The target is a type II toxin-antitoxin system PemK/MazF family toxin from Methanosarcinaceae.

Target sequence: MPPRYKKGDVVVLPFPYTDMTASKTRPVLVVAHPRGTNVIVSQITSQQARKDEYAVSLTKEDFAEGSLPRASFVKANMIMTLAEDMILTKTGVVDKDKMKDIENKLVRIFTQ

Starting antibody Fv, with the heavy chain (HC) and light chain (LC) each numbered sequentially: VH: QITLKESGPTLVKPTQTLTLTCTFSGFPHDDVTSPDSWIRQPPGKALEWLASIDYRDTESYNPSLKSRLTVTKDTSKNQVVLTMTNMDPVDTATYYCARPTLMEGFYWGQGTLVTVSS VL: DIQMTQSPSSLSTSVGDRVTITCRASQDISYDLAWYQQKPGKAPKLLIYDANILQSGVASRFSGSGSGTDFTFTISSLQPEDVATYFCQQDYTALLTFGQGTKLEIK

A model of the two together, with the target as the first chain:
Amino acid sequence: MPPRYKKGDVVVLPFPYTDMTASKTRPVLVVAHPRGTNVIVSQITSQQARKDEYAVSLTKEDFAEGSLPRASFVKANMIMTLAEDMILTKTGVVDKDKMKDIENKLVRIFTQ
Amino acid sequence: QITLKESGPTLVKPTQTLTLTCTFSGFPHDDVTSPDSWIRQPPGKALEWLASIDYRDTESYNPSLKSRLTVTKDTSKNQVVLTMTNMDPVDTATYYCARPTLMEGFYWGQGTLVTVSS
Amino acid sequence: DIQMTQSPSSLSTSVGDRVTITCRASQDISYDLAWYQQKPGKAPKLLIYDANILQSGVASRFSGSGSGTDFTFTISSLQPEDVATYFCQQDYTALLTFGQGTKLEIK
Repeated sequence: MPPRYKKGDVVVLPFPYTDMTASKTRPVLVVAHPRGTNVIVSQITSQQARKDEYAVSLTKEDFAEGSLPRASFVKANMIMTLAEDMILTKTGVVDKDKMKDIENKLVRIFTQ
Repeated sequence: QITLKESGPTLVKPTQTLTLTCTFSGFPHDDVTSPDSWIRQPPGKALEWLASIDYRDTESYNPSLKSRLTVTKDTSKNQVVLTMTNMDPVDTATYYCARPTLMEGFYWGQGTLVTVSS
Repeated sequence: DIQMTQSPSSLSTSVGDRVTITCRASQDISYDLAWYQQKPGKAPKLLIYDANILQSGVASRFSGSGSGTDFTFTISSLQPEDVATYFCQQDYTALLTFGQGTKLEIK
């Protein structure tokens, strides 16, 4: 059965406030879909990455489909696993060249 | 074009219940943007948050006003409704609604002045 | 509640001057701070969100910096149209709180 979401998808997740009362919503990047119903995602932020060697720029030109409203950064080191049922919607797909850059950062994180 | 429009009465008598409606238009991904908020500003004073409602209808309220407030959301009409009971002259303020887009901060309506007087 | 203490309460300066307004949070709020401009009789206009990100359509003379508890808003070269009251706001918690405002005037 094909997965609903795959590597390269930019998707929207709910993020509870620290007091767990309500949620704001934020985009994240799917970086892997292991076998099963979970996805591995990396955070996306609008914060300028100063000297963060794990941040990868993500601009309008880096999308094969869709976009984000603002130039952003993928925080390759900010990773989490979650059930794909938590995903609210898909807003875009990152192109192959940018995904290679992100994958290179991930390999560095896990092998150094 | 993104717009937010507050509607409801501009004059309310003390002890009455205020009901305000915010209608949203032109937001991308409006079914998942979160949260929607109501904020007020008494004349010449600071902004005060009242209530918020998230994409799953989870409600948050200003603790000092919680017993008087109810916020609801009607996604089919693209509306959020605030109800505030037992109005008092000190509640005279401009009432705003606000909604974020993804990755950006809040967009605000133009506001509606609600005067509470005999 | 997270208290937002804003300084100064008012400021009068000249066209072309650099303007600096500060905001202090009563606890660490990470980058979850916004700056607004409000002119009399008008709704607040978002200028800066997430401490340092310029909202779309906002002039580049406006900027923000800081994280944690201490935040700074800067106008690099004051223009006549910048006469307004400026507010900070945190959204680290669902209970949003605002600074008391800084009234900016031109001499």

Every structure and binding outcome here is a computed prediction, with no measurement behind it.

## Variant 1: HC P35F/Y55F and LC A94G

In the starting design, our first baseline, HC P35 rests against target Y17 and K24, HC Y55 against target P14, S23, T25 and L88, and LC A94 against target Y17. If we introduce HC P35F/Y55F and LC A94G, predicted binding holds steady.

HC F35 meets target S23 instead, HC F55 lets go of target P14, and LC G94 has no lasting contact. New hydrogen bonds from HC D54 and R56 may offset the losses. The baseline stays.

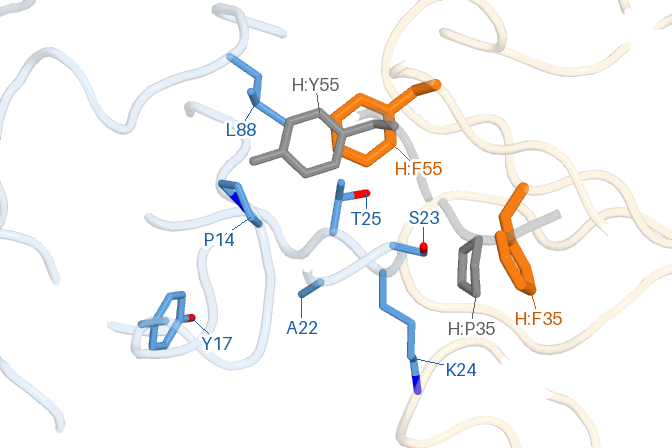
HC P35F/Y55F near target P14, Y17, S23 and L88, with old side chains gray, new ones orange and target residues blue. Here and below, any dashes link polar atoms that lie close in one sampled model; the description keeps to bonds found in a majority of the models.

## Variant 2: HC S60T

HC S60, in CDR-H2, grazes target T21 and A22. With S60T, the binder is expected to bind about as well as before.

Threonine settles against target T21, but one extra methyl group apparently adds little, and the mutation is dropped.

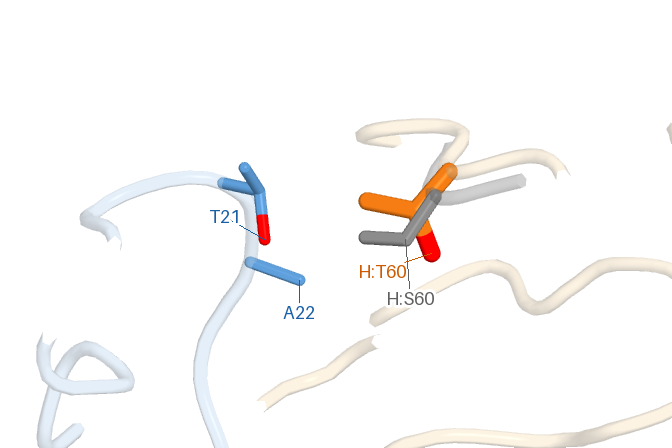
HC S60T beside target T21 and A22.

## Variant 3: HC T58L

HC T58 also brushes target T21 and A22. Relative to the baseline, T58L does not alter the modelled association.

Leucine leans on target T21, and HC R56 gains a hydrogen bond to target S23. This small-residue loop may offer little surface for a larger hydrophobe to bury. Threonine stays.

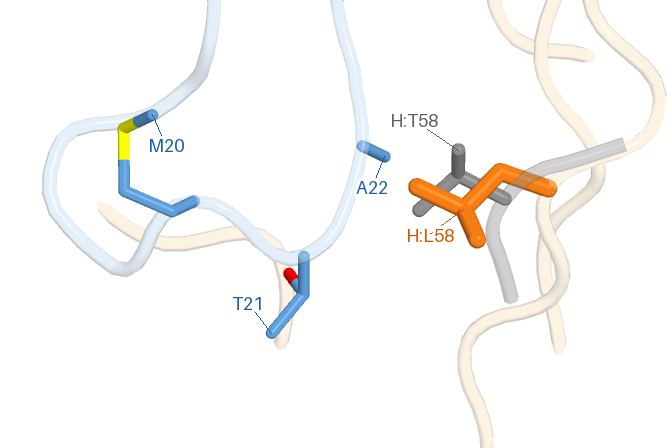
HC T58L beside target M20, T21 and A22.

## Variant 4: HC P35L

This time HC P35, the CDR-H1 residue against target Y17 and K24, changes alone. Predicted binding after P35L improves, making this the new baseline.

Leucine keeps only the contact with target Y17, so the contacts don't explain the gain. Replacing a rigid proline may let the loop sit more comfortably.

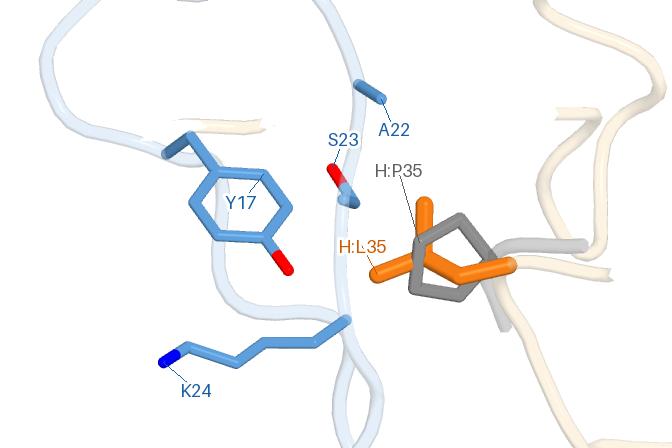
HC P35L near target Y17, S23 and K24.

## Variant 5: LC I53L/L54Q/D91I

In CDR-L2, LC I53 lies against target S46 and Q47, and the LC L54 backbone hydrogen-bonds to target R70. LC D91, in CDR-L3, skims target Y17 and K24. If we introduce I53L/L54Q/D91I, we see looser predicted binding.

LC L53 keeps its partners, but the bond at LC 54 disappears, as does the contact between HC L35 and target Y17. Removing a negative charge near target K24 could also hurt. No single cause is isolated, and all three are discarded.

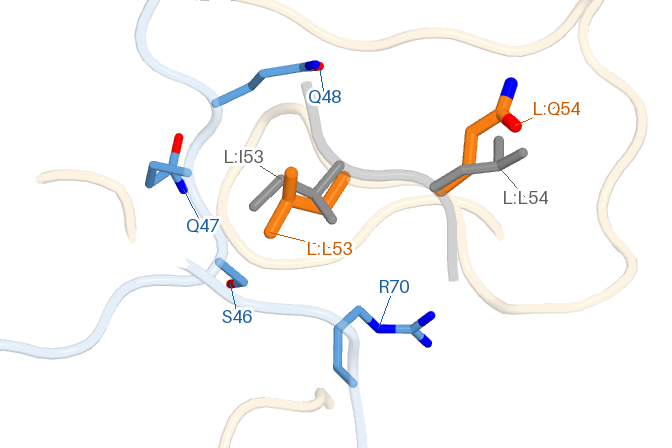
LC I53L/L54Q near target S46, Q47 and R70.

## Variant 6: HC V32A/S60M and LC L54V

HC V32 nestles against target V12, L88 and T89, its backbone bonding to target T25. HC S60 grazes target T21 and A22, and the LC L54 backbone bonds to target R70. With HC V32A/S60M and LC L54V, the binder ends up binding worse in the prediction.

HC M60 fits closer to its neighbors and LC V54 keeps its bond, but HC A32 only just reaches target L88. Lost hydrophobic contact is a plausible cause, though untested alone. The baseline stands.

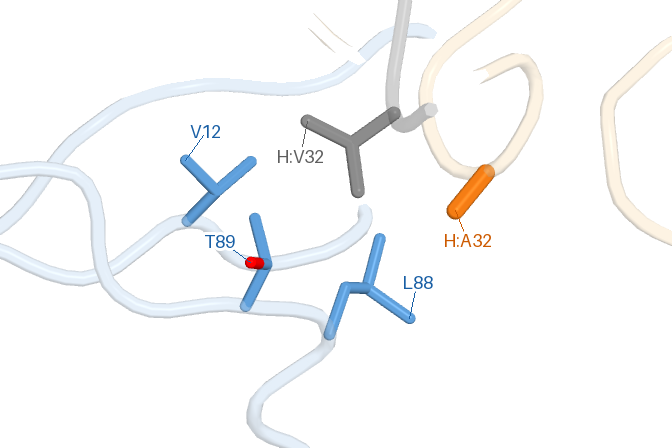
HC V32A beside target V12, L88 and T89.

## Variant 7: HC G105P

HC G105, in CDR-H3, has no stable target contact. Compared with the baseline, G105P leaves the computed association about the same.

Proline finds no partner either. HC R56 and S60 gain hydrogen bonds while HC H29 and V32 lose contacts, perhaps an even trade. Glycine stays.

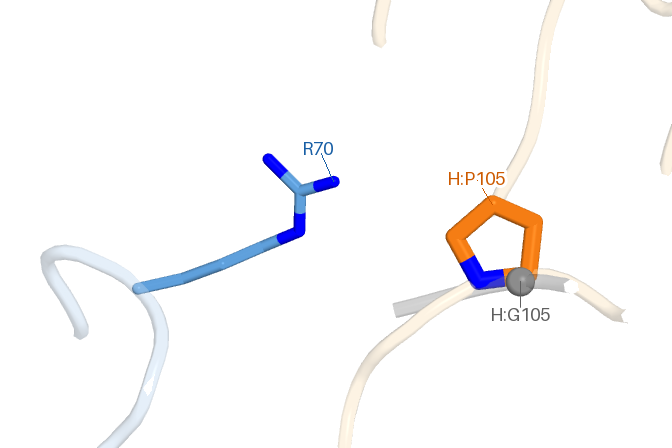
HC G105P with target R70.

## Variant 8: HC D57G/T58I

In CDR-H2, HC D57 has no steady partner, and HC T58 rests on target A22. Predicted binding after D57G/T58I is reduced, so neither is kept.

HC I58 switches to target T21, and hydrogen bonds to target S23 and R70 vanish elsewhere. Since leucine was tolerated at HC 58, glycine's flexibility or isoleucine's different shape may be responsible.

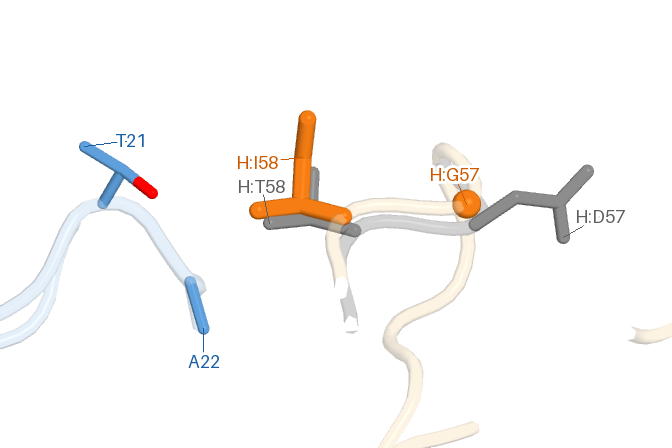
HC D57G/T58I near target T21 and A22.

## Variant 9: HC L102N/E104G

In CDR-H3, HC L102 presses against target V12 and T25, while HC E104 brushes target P69 and R70. If we introduce L102N/E104G, predicted binding becomes far looser, and the pair is rejected.

The variant cannot be placed reliably on the target, so its contacts are unknown. A polar asparagine may remove a hydrophobic anchor, and glycine may slacken the loop.

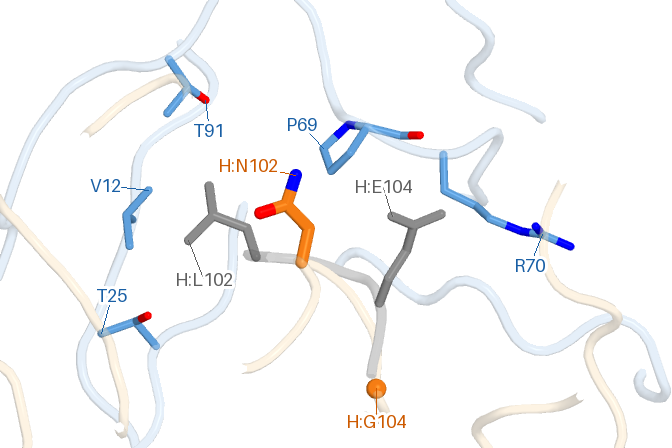
HC L102N/E104G laid onto the earlier design's pose, near target V12, T25, P69 and R70.

## Variant 10: HC L35V/S60T and LC Y31W

HC L35 contacts target Y17, HC S60 skims target T21 and A22, and LC Y31, in CDR-L1, grazes target Q47. As for HC L35V/S60T with LC Y31W, the binder is predicted to bind worse.

The pose shifts: HC V35 meets target S23, HC T60 loses touch, and LC W31 still only grazes target Q47. HC V32 loses its hold on target V12, T25 and L88, which may outweigh gains elsewhere. None of these carries forward.

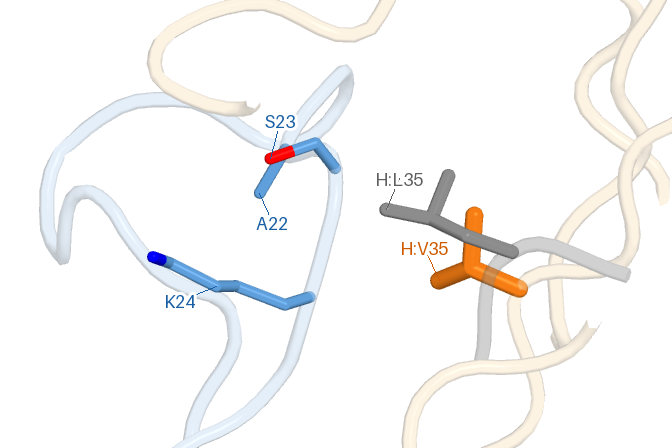
HC L35V near target A22, S23 and K24, with the old binder laid onto the new pose.

## Variant 11: HC P100S/T101E

In CDR-H3, HC P100 has no consistent contact, and HC T101 just reaches target P69. Relative to the baseline, P100S/T101E strengthens the predicted association, and both are adopted.

HC S100 hydrogen-bonds to target K24, while HC E101 has no steady partner. HC T33 takes over target V12 and T25 from HC V32, and HC H29 leaves target T91. Offering lysine a hydroxyl plausibly helps, but the two mutations' effects can't be separated.

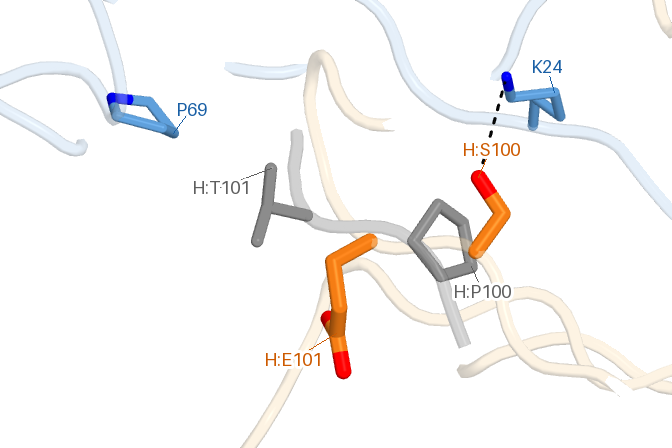
HC P100S/T101E near target K24 and P69.

## Variant 12: HC H29L

HC H29, in CDR-H1, now has no lasting contact. Expected binding after H29L is unchanged.

Leucine doesn't engage the target either, which probably explains the indifference. Histidine remains.

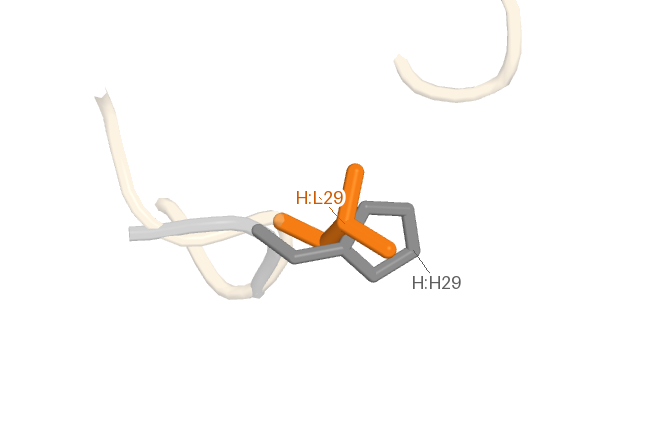
HC H29L, with no target residue close enough to draw.

## Variant 13: HC S34A/Y55G/E59K

HC S34 and Y55 no longer hold the target in this baseline, and HC E59 lightly touches target M20, T21 and A22. If we introduce S34A/Y55G/E59K, we see tighter predicted binding, and all three join the baseline.

The contacts are unchanged and don't explain why. Removing tyrosine might make room in CDR-H2, or lysine might suit the nearby target D19, but both are guesses.

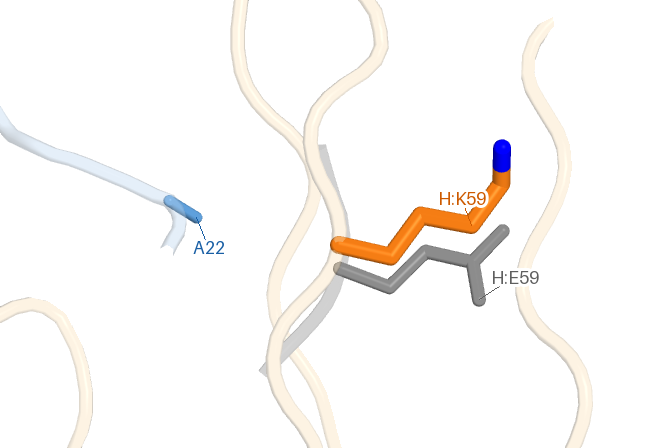
HC E59K near target A22.

## Variant 14: HC E104D

HC E104 now hydrogen-bonds through its backbone to target K24. With E104D, the modelled binder ends up binding about as well as before.

The bond survives, and so does the negative charge, so side-chain length seems to matter little. Glutamate stays.

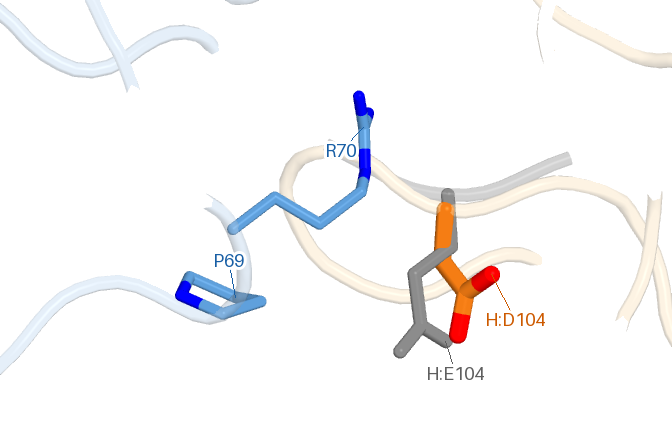
HC E104D near target P69 and R70.

## Variant 15: HC S60W

HC S60 now hydrogen-bonds to the backbone of target A22. Against the baseline, S60W weakens the predicted association and is set aside.

Tryptophan bonds to the backbone of target T21 instead, and the pose moves. LC D32 and D50 gain salt bridges to target K24, but HC T33 loses its bond to target T25, and HC L35 leaves target S23 and K24. The bulky ring probably cannot fit without displacing the binder.

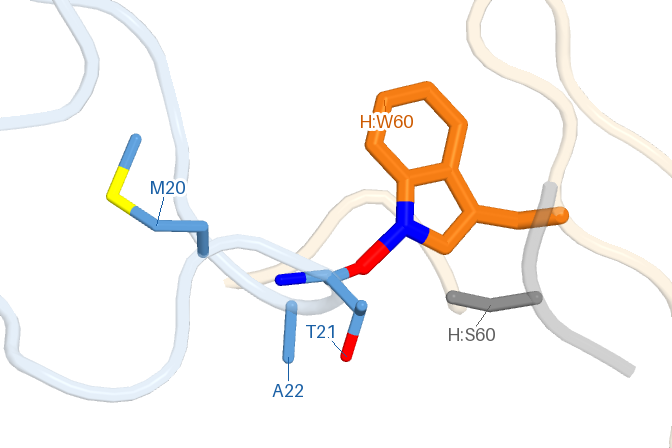
HC S60W beside target M20, T21 and A22.

## What this target wants

The best design is variant 13, which carries HC S34A/P35L/Y55G/E59K/P100S/T101E. It is predicted to bind far better than the start, with a confidently modelled interface.

Final sequence: VH: QITLKESGPTLVKPTQTLTLTCTFSGFPHDDVTALDSWIRQPPGKALEWLASIDGRDTKSYNPSLKSRLTVTKDTSKNQVVLTMTNMDPVDTATYYCARSELMEGFYWGQGTLVTVSS VL: DIQMTQSPSSLSTSVGDRVTITCRASQDISYDLAWYQQKPGKAPKLLIYDANILQSGVASRFSGSGSGTDFTFTISSLQPEDVATYFCQQDYTALLTFGQGTKLEIK

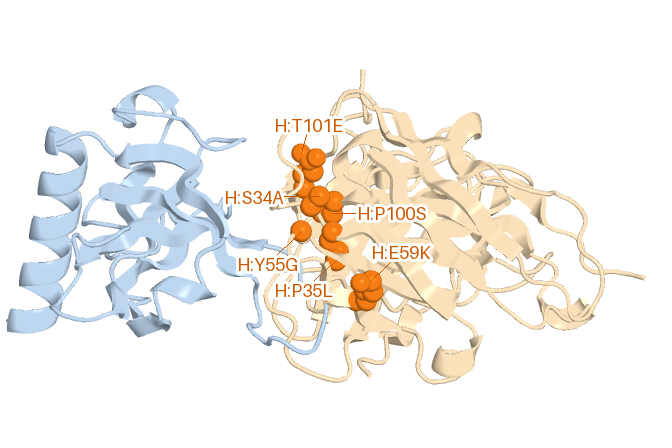
The whole final complex, with the target pale blue, the binder pale orange and side chains that differ from the start as orange spheres.

The predictions favor polar partners around target K24: a hydroxyl at HC 100, the backbone of HC 104 and an acid at LC 91. LC D32 likewise pairs with target R26. HC D54, R56 and S60 hydrogen-bond to the backbone of the target's T18 to S23 loop, while LC Y49, D50 and N52 hold target R70 and Q47.

They also favor leucine at HC 35, the only improvement traced to a single mutation. HC T33 and L102 cover target V12 and T25, and HC M103 lies against target P27, L68 and P69, suggesting that HC 102 and 103 should stay hydrophobic.

The changes to avoid are tryptophan at HC 60 and, above all, HC L102N/E104G. Shrinking HC V32, putting glycine at HC 57 and removing the LC D91 charge also look unfavorable, though each was tried only in combination. Modestly enlarging the side chains beside target T21 brings no predicted benefit.